# Nanobody substitutions against [ribosomal protein bS18]-alanine N-acetyltransferase

Target, from Gammaproteobacteria: MSVERLSHEALDRVLALEAESSPYCWSRADWQSSLKSDDCFELLNEGQTMAVVAFSVVFDEANLLNIAVPVQAQRRGYARQLLQYCLNHYANNGIKHCFLEVRRSNAAAIALYEKLGFSVIGERKNYYPVTGGREDALVYICRLQQGESEDA

Starting nanobody: QVQLVESGGGLVQAGGSLRLSCAASGFTDRIAAMAWFRRAPGKEREFVAAIRSYDDKTYYADSVKGRFTISRDHAKNTVSLQMNSLRPEDTAVYYCAASNVFLFNLVNPRDYDYWGQGTRVTVSA

Here is the predicted structure of the unmutated complex.
Amino acid sequence: MSVERLSHEALDRVLALEAESSPYCWSRADWQSSLKSDDCFELLNEGQTMAVVAFSVVFDEANLLNIAVPVQAQRRGYARQLLQYCLNHYANNGIKHCFLEVRRSNAAAIALYEKLGFSVIGERKNYYPVTGGREDALVYICRLQQGESEDA
Amino acid sequence: QVQLVESGGGLVQAGGSLRLSCAASGFTDRIAAMAWFRRAPGKEREFVAAIRSYDDKTYYADSVKGRFTISRDHAKNTVSLQMNSLRPEDTAVYYCAASNVFLFNLVNPRDYDYWGQGTRVTVSA
Repeated sequence: MSVERLSHEALDRVLALEAESSPYCWSRADWQSSLKSDDCFELLNEGQTMAVVAFSVVFDEANLLNIAVPVQAQRRGYARQLLQYCLNHYANNGIKHCFLEVRRSNAAAIALYEKLGFSVIGERKNYYPVTGGREDALVYICRLQQGESEDA
Repeated sequence: QVQLVESGGGLVQAGGSLRLSCAASGFTDRIAAMAWFRRAPGKEREFVAAIRSYDDKTYYADSVKGRFTISRDHAKNTVSLQMNSLRPEDTAVYYCAASNVFLFNLVNPRDYDYWGQGTRVTVSA
């Protein structure tokens, strides 16, 4: 098991992987921009990609922008392993908070994020498109820096 | 409708202080973030400071850190920018901005949906 950074040359591979993992995929333009400008990582097992993730960093905050696990690798803890690695990486590099958004209906992802220490802080009504309408997003925060006041 | 109205701009000598205020009205939803941006002549708008409503945590551009203080009065629905140790390069039109949704990138002006008309600050040498 290893974690490696993704470069812009991974674009077609990441698009193919996400297309297999979710009906709510990023566009080619979204991935192209993220691979150029964001922190993108993959979890490798014996040379095979088990998960990919994209974060942005602004000030002392990381934002989980996207995470994907190919269908054949799902439910084996790979998303949790990759996310835990990234959260530890950010905590060691001065990042104090991580934020994310998740569909209200995505109970599996919500359970995962709560086990990693995320807590809900709000919602965005009708944020995500779905068949026949739109769905709310929940906004979550994870505090990465131990024992310090947020207001210092 | 939603309005943001800035006040407190003016002419001040270098080393002086000004306090800007922004009154928000017409919001039916909770304001998630408020910010100050500025535009110097011939330049793009740049981030100055922001405050998140969730925990009132404040964020500052490096160029103003230690000199400017953003604060919010939730009861009056106002945000203020205390500007100390002013320099000629702080000369700009200052804009109040607000979002009623959570913003991941507080420094991007395109992510704020509500804007005031601006108040001019001139710092003379």

The site spans target strands and neighbouring loops, mixing hydrophobic residues (Phe59, Phe99, Ile121, Val139) with polar ones (Asp60, Glu61, Asn63). Below, target residues are marked "target"; all others belong to the nanobody, numbered sequentially. Every structure and effect on binding described here is computed rather than measured.

## p.Phe104Ala/p.Asn108Arg

Would p.Phe104Ala/p.Asn108Arg be a step backward?

Prediction: No, a step forward. In CDR3, Phe104 lies against target Asn63, Phe99, Leu100 and Glu101, whereas Ala104 only grazes target Asn63. Asn108 has no lasting partner, but Arg108 forms a salt bridge with target Asp38 and hydrogen-bonds to the backbone of target Ser37.

The pose shifts: Leu103 settles against target Asn63 and Phe99, and the Asn100 backbone bonds to target Arg124. These gains apparently outweigh the lost ring. This becomes the working design.

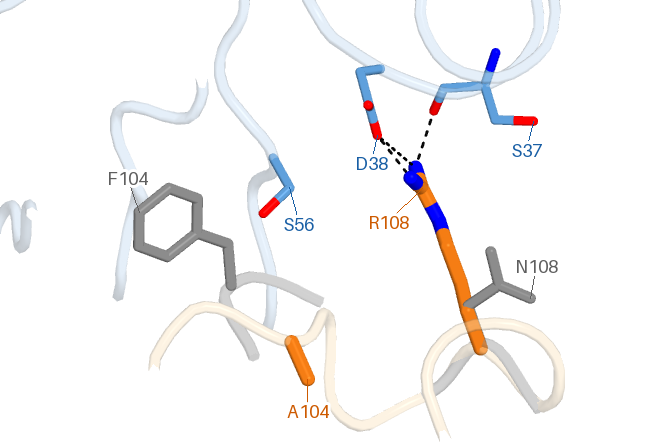
p.Phe104Ala/p.Asn108Arg near target Ser37, Asp38 and Ser56 (blue), with old side chains gray, new ones orange and the old binder overlaid on the new pose. Here and below, any dashes link polar atoms that lie close in one sampled model; a bond that most other predictions lack is treated as absent in the text.

## p.Tyr54Leu

How does p.Tyr54Leu rate as a modification?

Prediction: Strongly beneficial, most likely. This CDR2 position exchanges packing against target Phe99 and Ile121 for target Ile121 and Val139. Leucine may fit that aliphatic patch better than a bulky phenol. Although Lys57 loses its salt bridge to target Asp60, the substitution is kept.

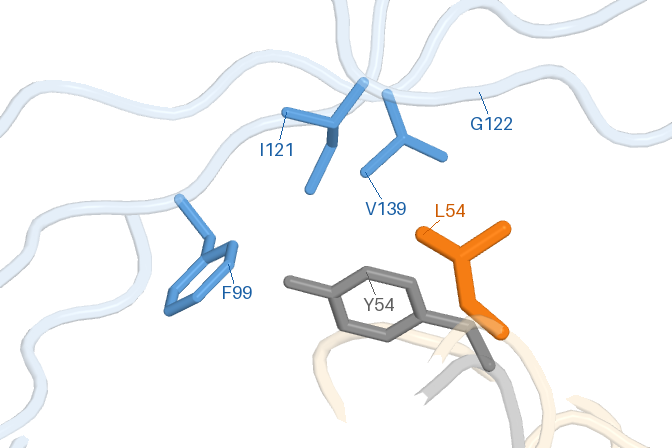
p.Tyr54Leu beside target Phe99, Ile121, Gly122 and Val139.

## p.Arg52Trp

If only improvements are worth making, does p.Arg52Trp qualify?

Prediction: It doesn't; modelled binding falls sharply. Arg52 in CDR2 pairs with target Glu61 and rests against target Phe99. Tryptophan yields no reliable pose, plausibly because it removes the charge and adds rigid bulk. Arg52 stays.

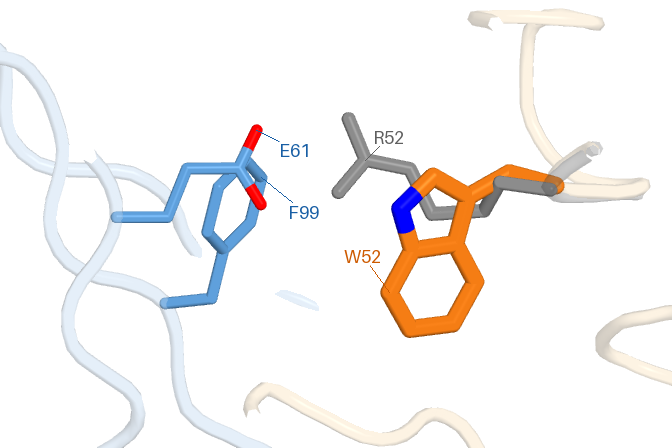
p.Arg52Trp overlaid on the earlier pose, with target Glu61 and Phe99.

## p.Asn105Arg

Assume p.Asn105Arg is introduced. Is binding predicted to drop?

Prediction: Yes, steeply. Asn105 in CDR3 hydrogen-bonds to target Ser56 and touches target Val58. Arginine reaches target Asp38 for a salt bridge but merely leans on target Ser56. Leu103 loses its backbone bond to target Asn63, and Val107 its packing against target Val58. The longer side chain probably unsettles the loop, and it is dropped.

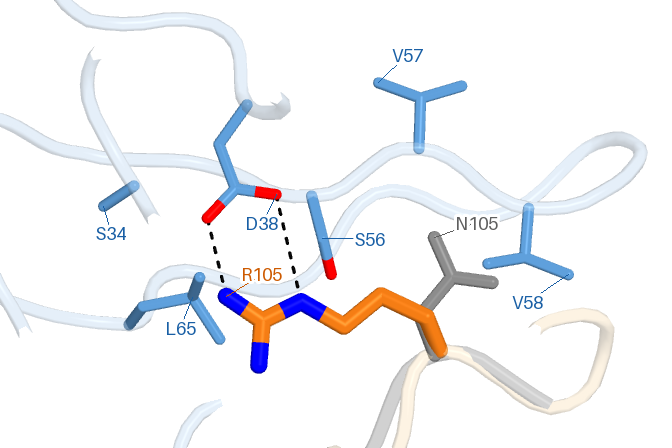
p.Asn105Arg among target Asp38, Ser56 and Val58.

## p.Arg52Phe/p.Asn105Tyr/p.Leu106Trp

True or false: would p.Arg52Phe/p.Asn105Tyr/p.Leu106Trp cost predicted binding?

Prediction: True, a great deal. Aromatic rings replace the polar partners of target Glu61 and Ser56, along with a leucine that skims target Val58 and Phe59. No dependable pose emerges, and blame cannot be apportioned. None is kept.

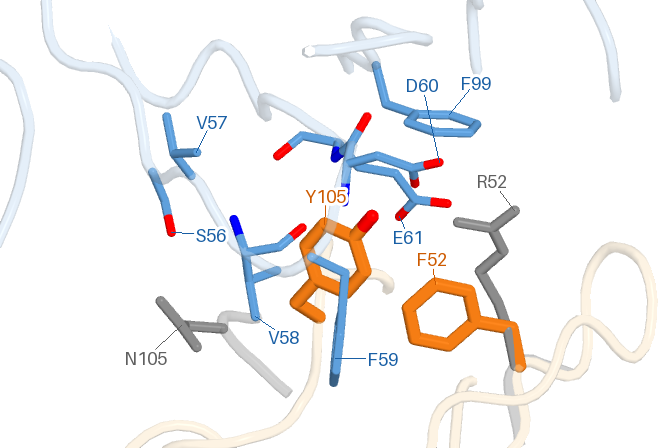
p.Arg52Phe/p.Asn105Tyr overlaid on the earlier pose, near target Ser56, Val58, Glu61 and Phe99.

## p.Ala32Val

Would p.Ala32Val set this binder back?

Prediction: Yes, computed binding worsens. Either residue at this CDR1 position only brushes target Arg124. Elsewhere, Leu54 loses target Val139, while Lys57 regains target Asp60 and Arg30 moves clear of the like-charged target Arg134. These mixed changes leave the result unexplained. Ala32 stays.

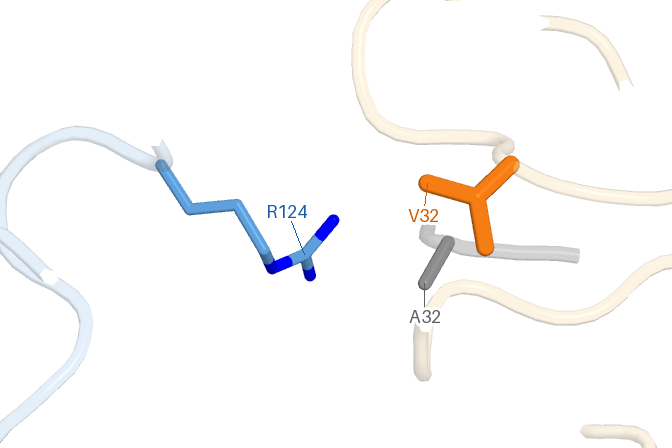
p.Ala32Val beside target Arg124.

## p.Leu103Asn

How should p.Leu103Asn be rated?

Prediction: Harmful, most likely. Leu103 in CDR3 nestles among target Asn63, Leu65, Phe99, Leu100 and Glu101. Asparagine keeps only the first two and trades the backbone bond to target Asn63 for a bond to the backbone of target Leu64. That seems poor compensation for lost hydrophobic packing. Leu103 stays.

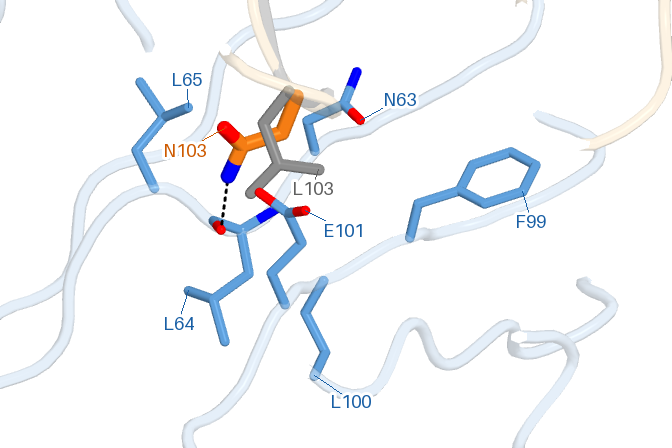
p.Leu103Asn among target Asn63, Leu64, Leu65 and Phe99.

## p.Phe102Leu/p.Val107Asp/p.Arg108Tyr

With a budget for improvements only, does p.Phe102Leu/p.Val107Asp/p.Arg108Tyr qualify?

Prediction: It doesn't; expected binding plunges, with no trustworthy pose. In the working design, Phe102 contacts target Phe99, Glu101, Arg124 and Val139, Val107 covers target Val58 and Phe59, and Arg108 pairs with target Asp38. Reduced packing, charge on a hydrophobic patch and a lost salt bridge could each contribute. All are discarded.

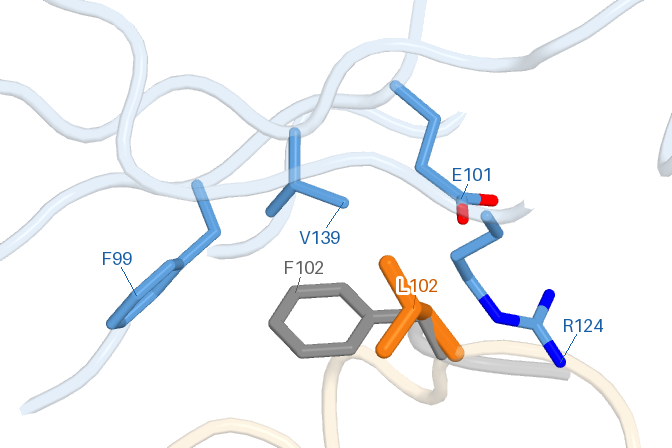
p.Phe102Leu overlaid on the earlier pose, with target Phe99, Glu101, Arg124 and Val139.

## p.Asn105Asp/p.Arg110Glu

With p.Asn105Asp/p.Arg110Glu in place, is binding predicted to drop?

Prediction: Yes, severely, and the pose becomes uncertain. Asn105 bonds to target Ser56, while Arg110, also in CDR3, hardly reaches target Ser33. Added negative charge may suit this acid-rich site poorly, though neither substitution is tested alone. Neither is kept.

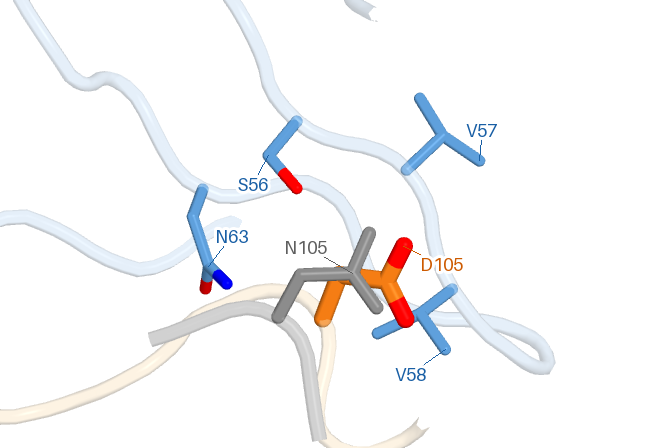
p.Asn105Asp overlaid on the earlier pose, near target Ser56, Val58 and Asn63.

## p.Arg108Asn

Is it true that p.Arg108Asn would cost modelled binding?

Prediction: True, some is lost. Restoring asparagine removes the links to target Ser37 and Asp38. The bonds from Leu103 to target Asn63 and Asn105 to target Ser56 also vanish, suggesting that arginine anchors the surrounding loop. Arg108 stays.

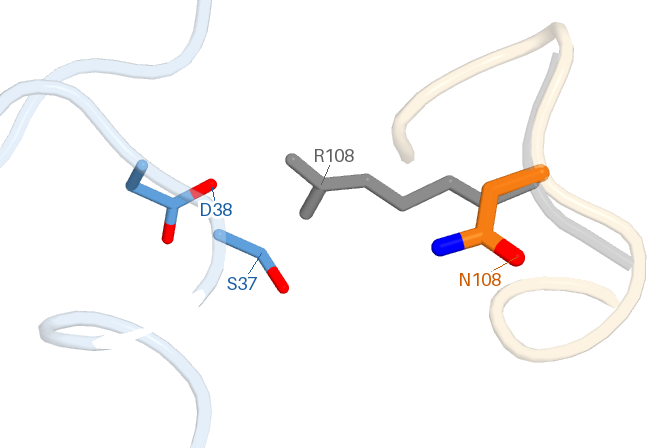
p.Arg108Asn beside target Ser37 and Asp38.

## p.Tyr59Arg/p.Ala104Lys/p.Arg108Glu

Would p.Tyr59Arg/p.Ala104Lys/p.Arg108Glu be a step backward?

Prediction: Yes, a large one, leaving no convincing pose. Tyr59 in CDR2 lies against target Phe59 and hydrogen-bonds to target Glu61. Besides replacing it, this variant puts a long lysine where alanine grazes target Asn63, and an acid where arginine meets target Asp38. Crowding and repulsion are both plausible. The working design stands.

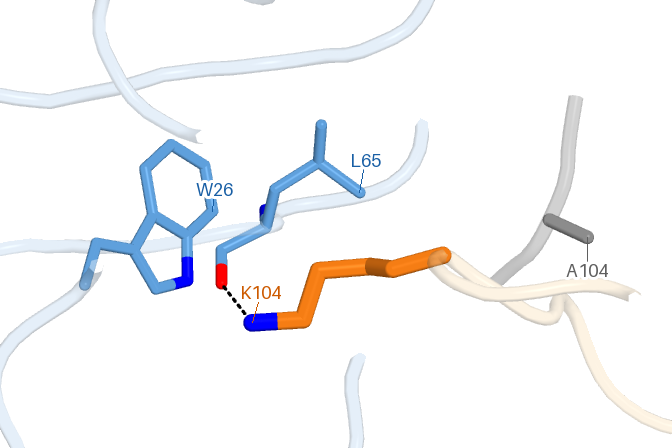
p.Ala104Lys with target Trp26 and Leu65.

## p.Arg108Leu

How does p.Arg108Leu rate?

Prediction: Very harmful, most likely. Leucine cannot replace the polar links to target Ser37 and Asp38, and Leu103 and Asn105 again lose their hydrogen bonds. The contacts do not explain why it fares worse than asparagine. Arg108 remains.

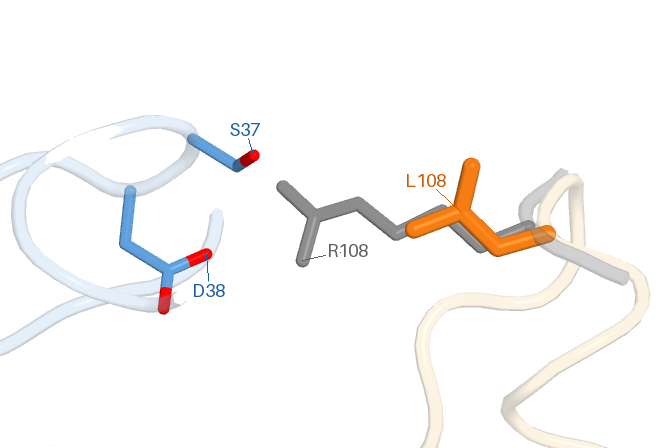
p.Arg108Leu beside target Ser37 and Asp38.

## p.Arg30Ile/p.Ala32Asp/p.Asn100Leu

Does p.Arg30Ile/p.Ala32Asp/p.Asn100Leu qualify for a shortlist of improvements?

Prediction: It doesn't; computed binding falls heavily, without a settled pose. All three original residues border target Arg124, with Arg30 (CDR1) and Asn100 (CDR3) bonding to it through their backbones. Arg30 also bonds to the backbone of target Asn126. The variant may disrupt this polar edge and is set aside.

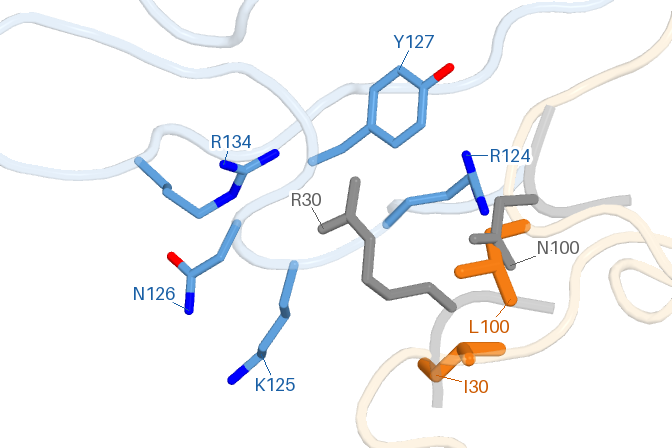
p.Arg30Ile/p.Asn100Leu overlaid on the earlier pose, near target Arg124, Asn126 and Arg134.

## p.Asn100Leu

Assume p.Asn100Leu is introduced alone. Is binding predicted to drop?

Prediction: Yes, sharply, again without a reliable pose. Asn100 bonds to target Arg124 through its backbone, which leucine shares, so the effect may be indirect: a small polar side chain could support the loop's shape. Leucine is rejected.

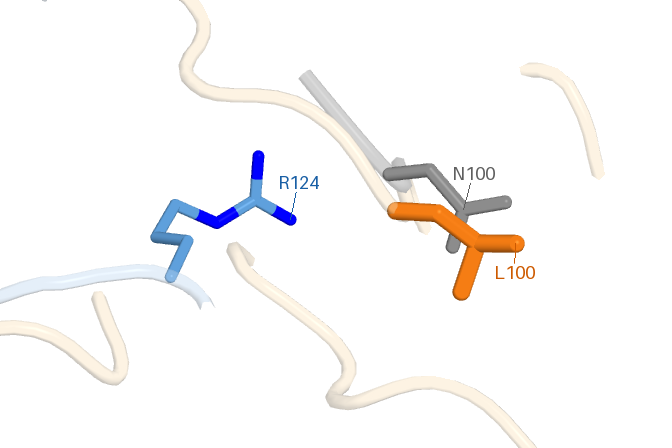
p.Asn100Leu overlaid on the earlier pose, beside target Arg124.

## p.Asn100Asp/p.Val101Ser/p.Arg110Gly

True or false: would p.Asn100Asp/p.Val101Ser/p.Arg110Gly cost predicted binding?

Prediction: False; a gain is expected. Asp100 keeps the backbone bond to target Arg124. Ser101, like valine, only skims target Arg124 and Tyr127, and Gly110 gives up a faint contact with target Ser33. These contacts do not explain the gain, and no single substitution can be credited. All three enter the working design.

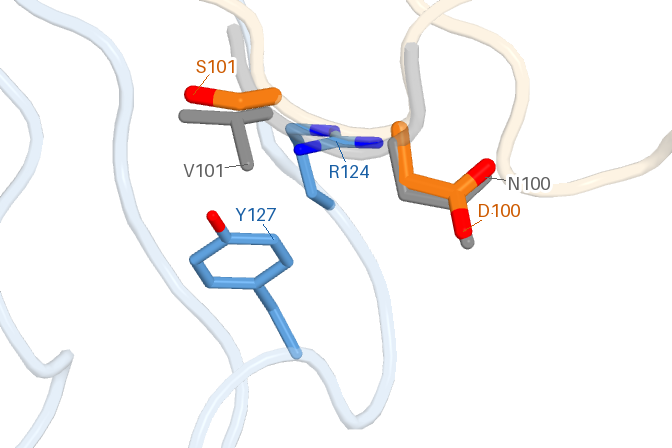
p.Asn100Asp/p.Val101Ser beside target Arg124 and Tyr127.

## p.Tyr59Asp/p.Arg108Lys

Would p.Tyr59Asp/p.Arg108Lys move the binder backward?

Prediction: Yes, modelled binding worsens greatly, and the pose is unresolved. Aspartate removes the ring lying against target Phe59 and may repel target Glu61. Lysine keeps the positive charge but may not engage target Ser37 and Asp38 together as arginine does. Neither is adopted.

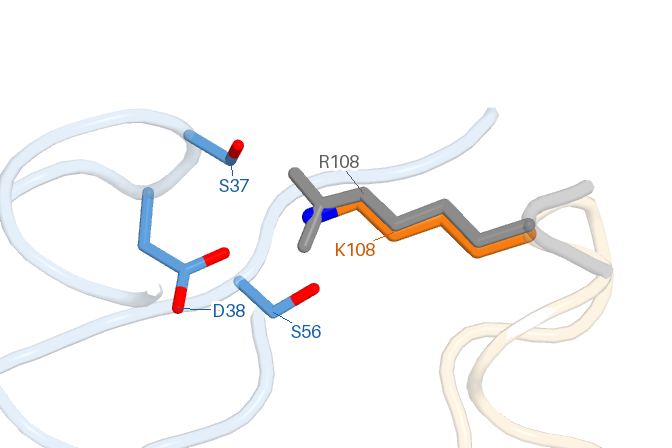
p.Arg108Lys overlaid on the earlier pose, near target Ser37, Asp38 and Ser56.

## p.Arg52Trp/p.Asn105Ser

How should p.Arg52Trp/p.Asn105Ser be rated?

Prediction: Very harmful, most likely, with no dependable pose. Tryptophan cannot form the salt bridge to target Glu61, and serine may fall short of target Ser56 and Val58. Since p.Arg52Trp is already damaging alone, serine's share is unknown. Both are discarded.

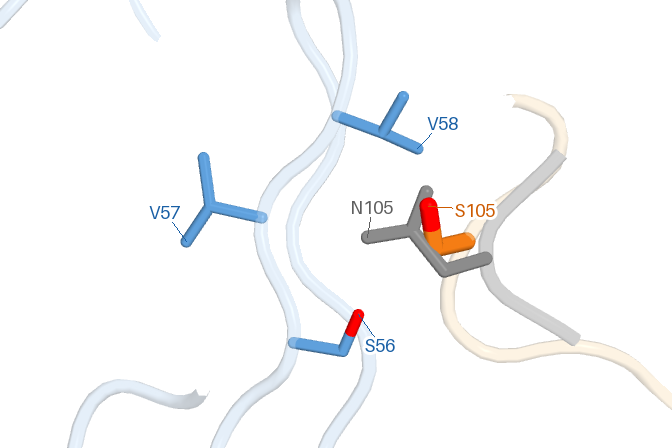
p.Asn105Ser overlaid on the earlier pose, near target Ser56, Val57 and Val58.

## The resulting design

The best design carries p.Tyr54Leu/p.Asn100Asp/p.Val101Ser/p.Phe104Ala/p.Asn108Arg/p.Arg110Gly. Its interface is modelled with confidence, and it is predicted to bind far better than the starting nanobody.

Sequence: QVQLVESGGGLVQAGGSLRLSCAASGFTDRIAAMAWFRRAPGKEREFVAAIRSLDDKTYYADSVKGRFTISRDHAKNTVSLQMNSLRPEDTAVYYCAASDSFLANLVRPGDYDYWGQGTRVTVSA

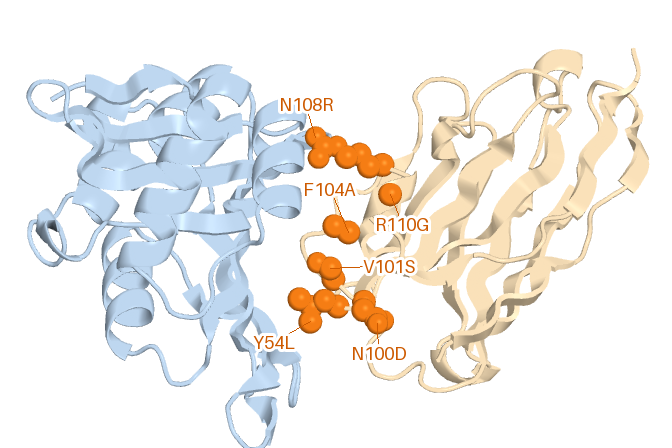
The final complex, with the target pale blue, the binder pale orange and substituted side chains as orange spheres.

## What this target wants

The predictions favor hydrophobic packing across the target's strands: Leu54 on target Ile121 and Val139, Phe102 and Leu103 around target Phe99, and Val107 on target Val58. Val107, Tyr59 and framework Phe47 also surround target Phe59.

Around this core, they favor specific polar partners: Arg52 and Tyr59 for target Glu61, Asn105 for target Ser56, and Arg108 for target Ser37 and Asp38. The backbones of residues 30 and 100 hold target Arg124, with asparagine or aspartate accepted at 100. The best design has small alanines at 32 and 104.

They disfavor hydrophobic replacements at 52, 100 and 108, asparagine at 103 and arginine at 105. Acids facing the target's acids are also suspect, though tested only in combinations. A new salt bridge or hydrogen bond should always be weighed against the neighbouring contacts it displaces.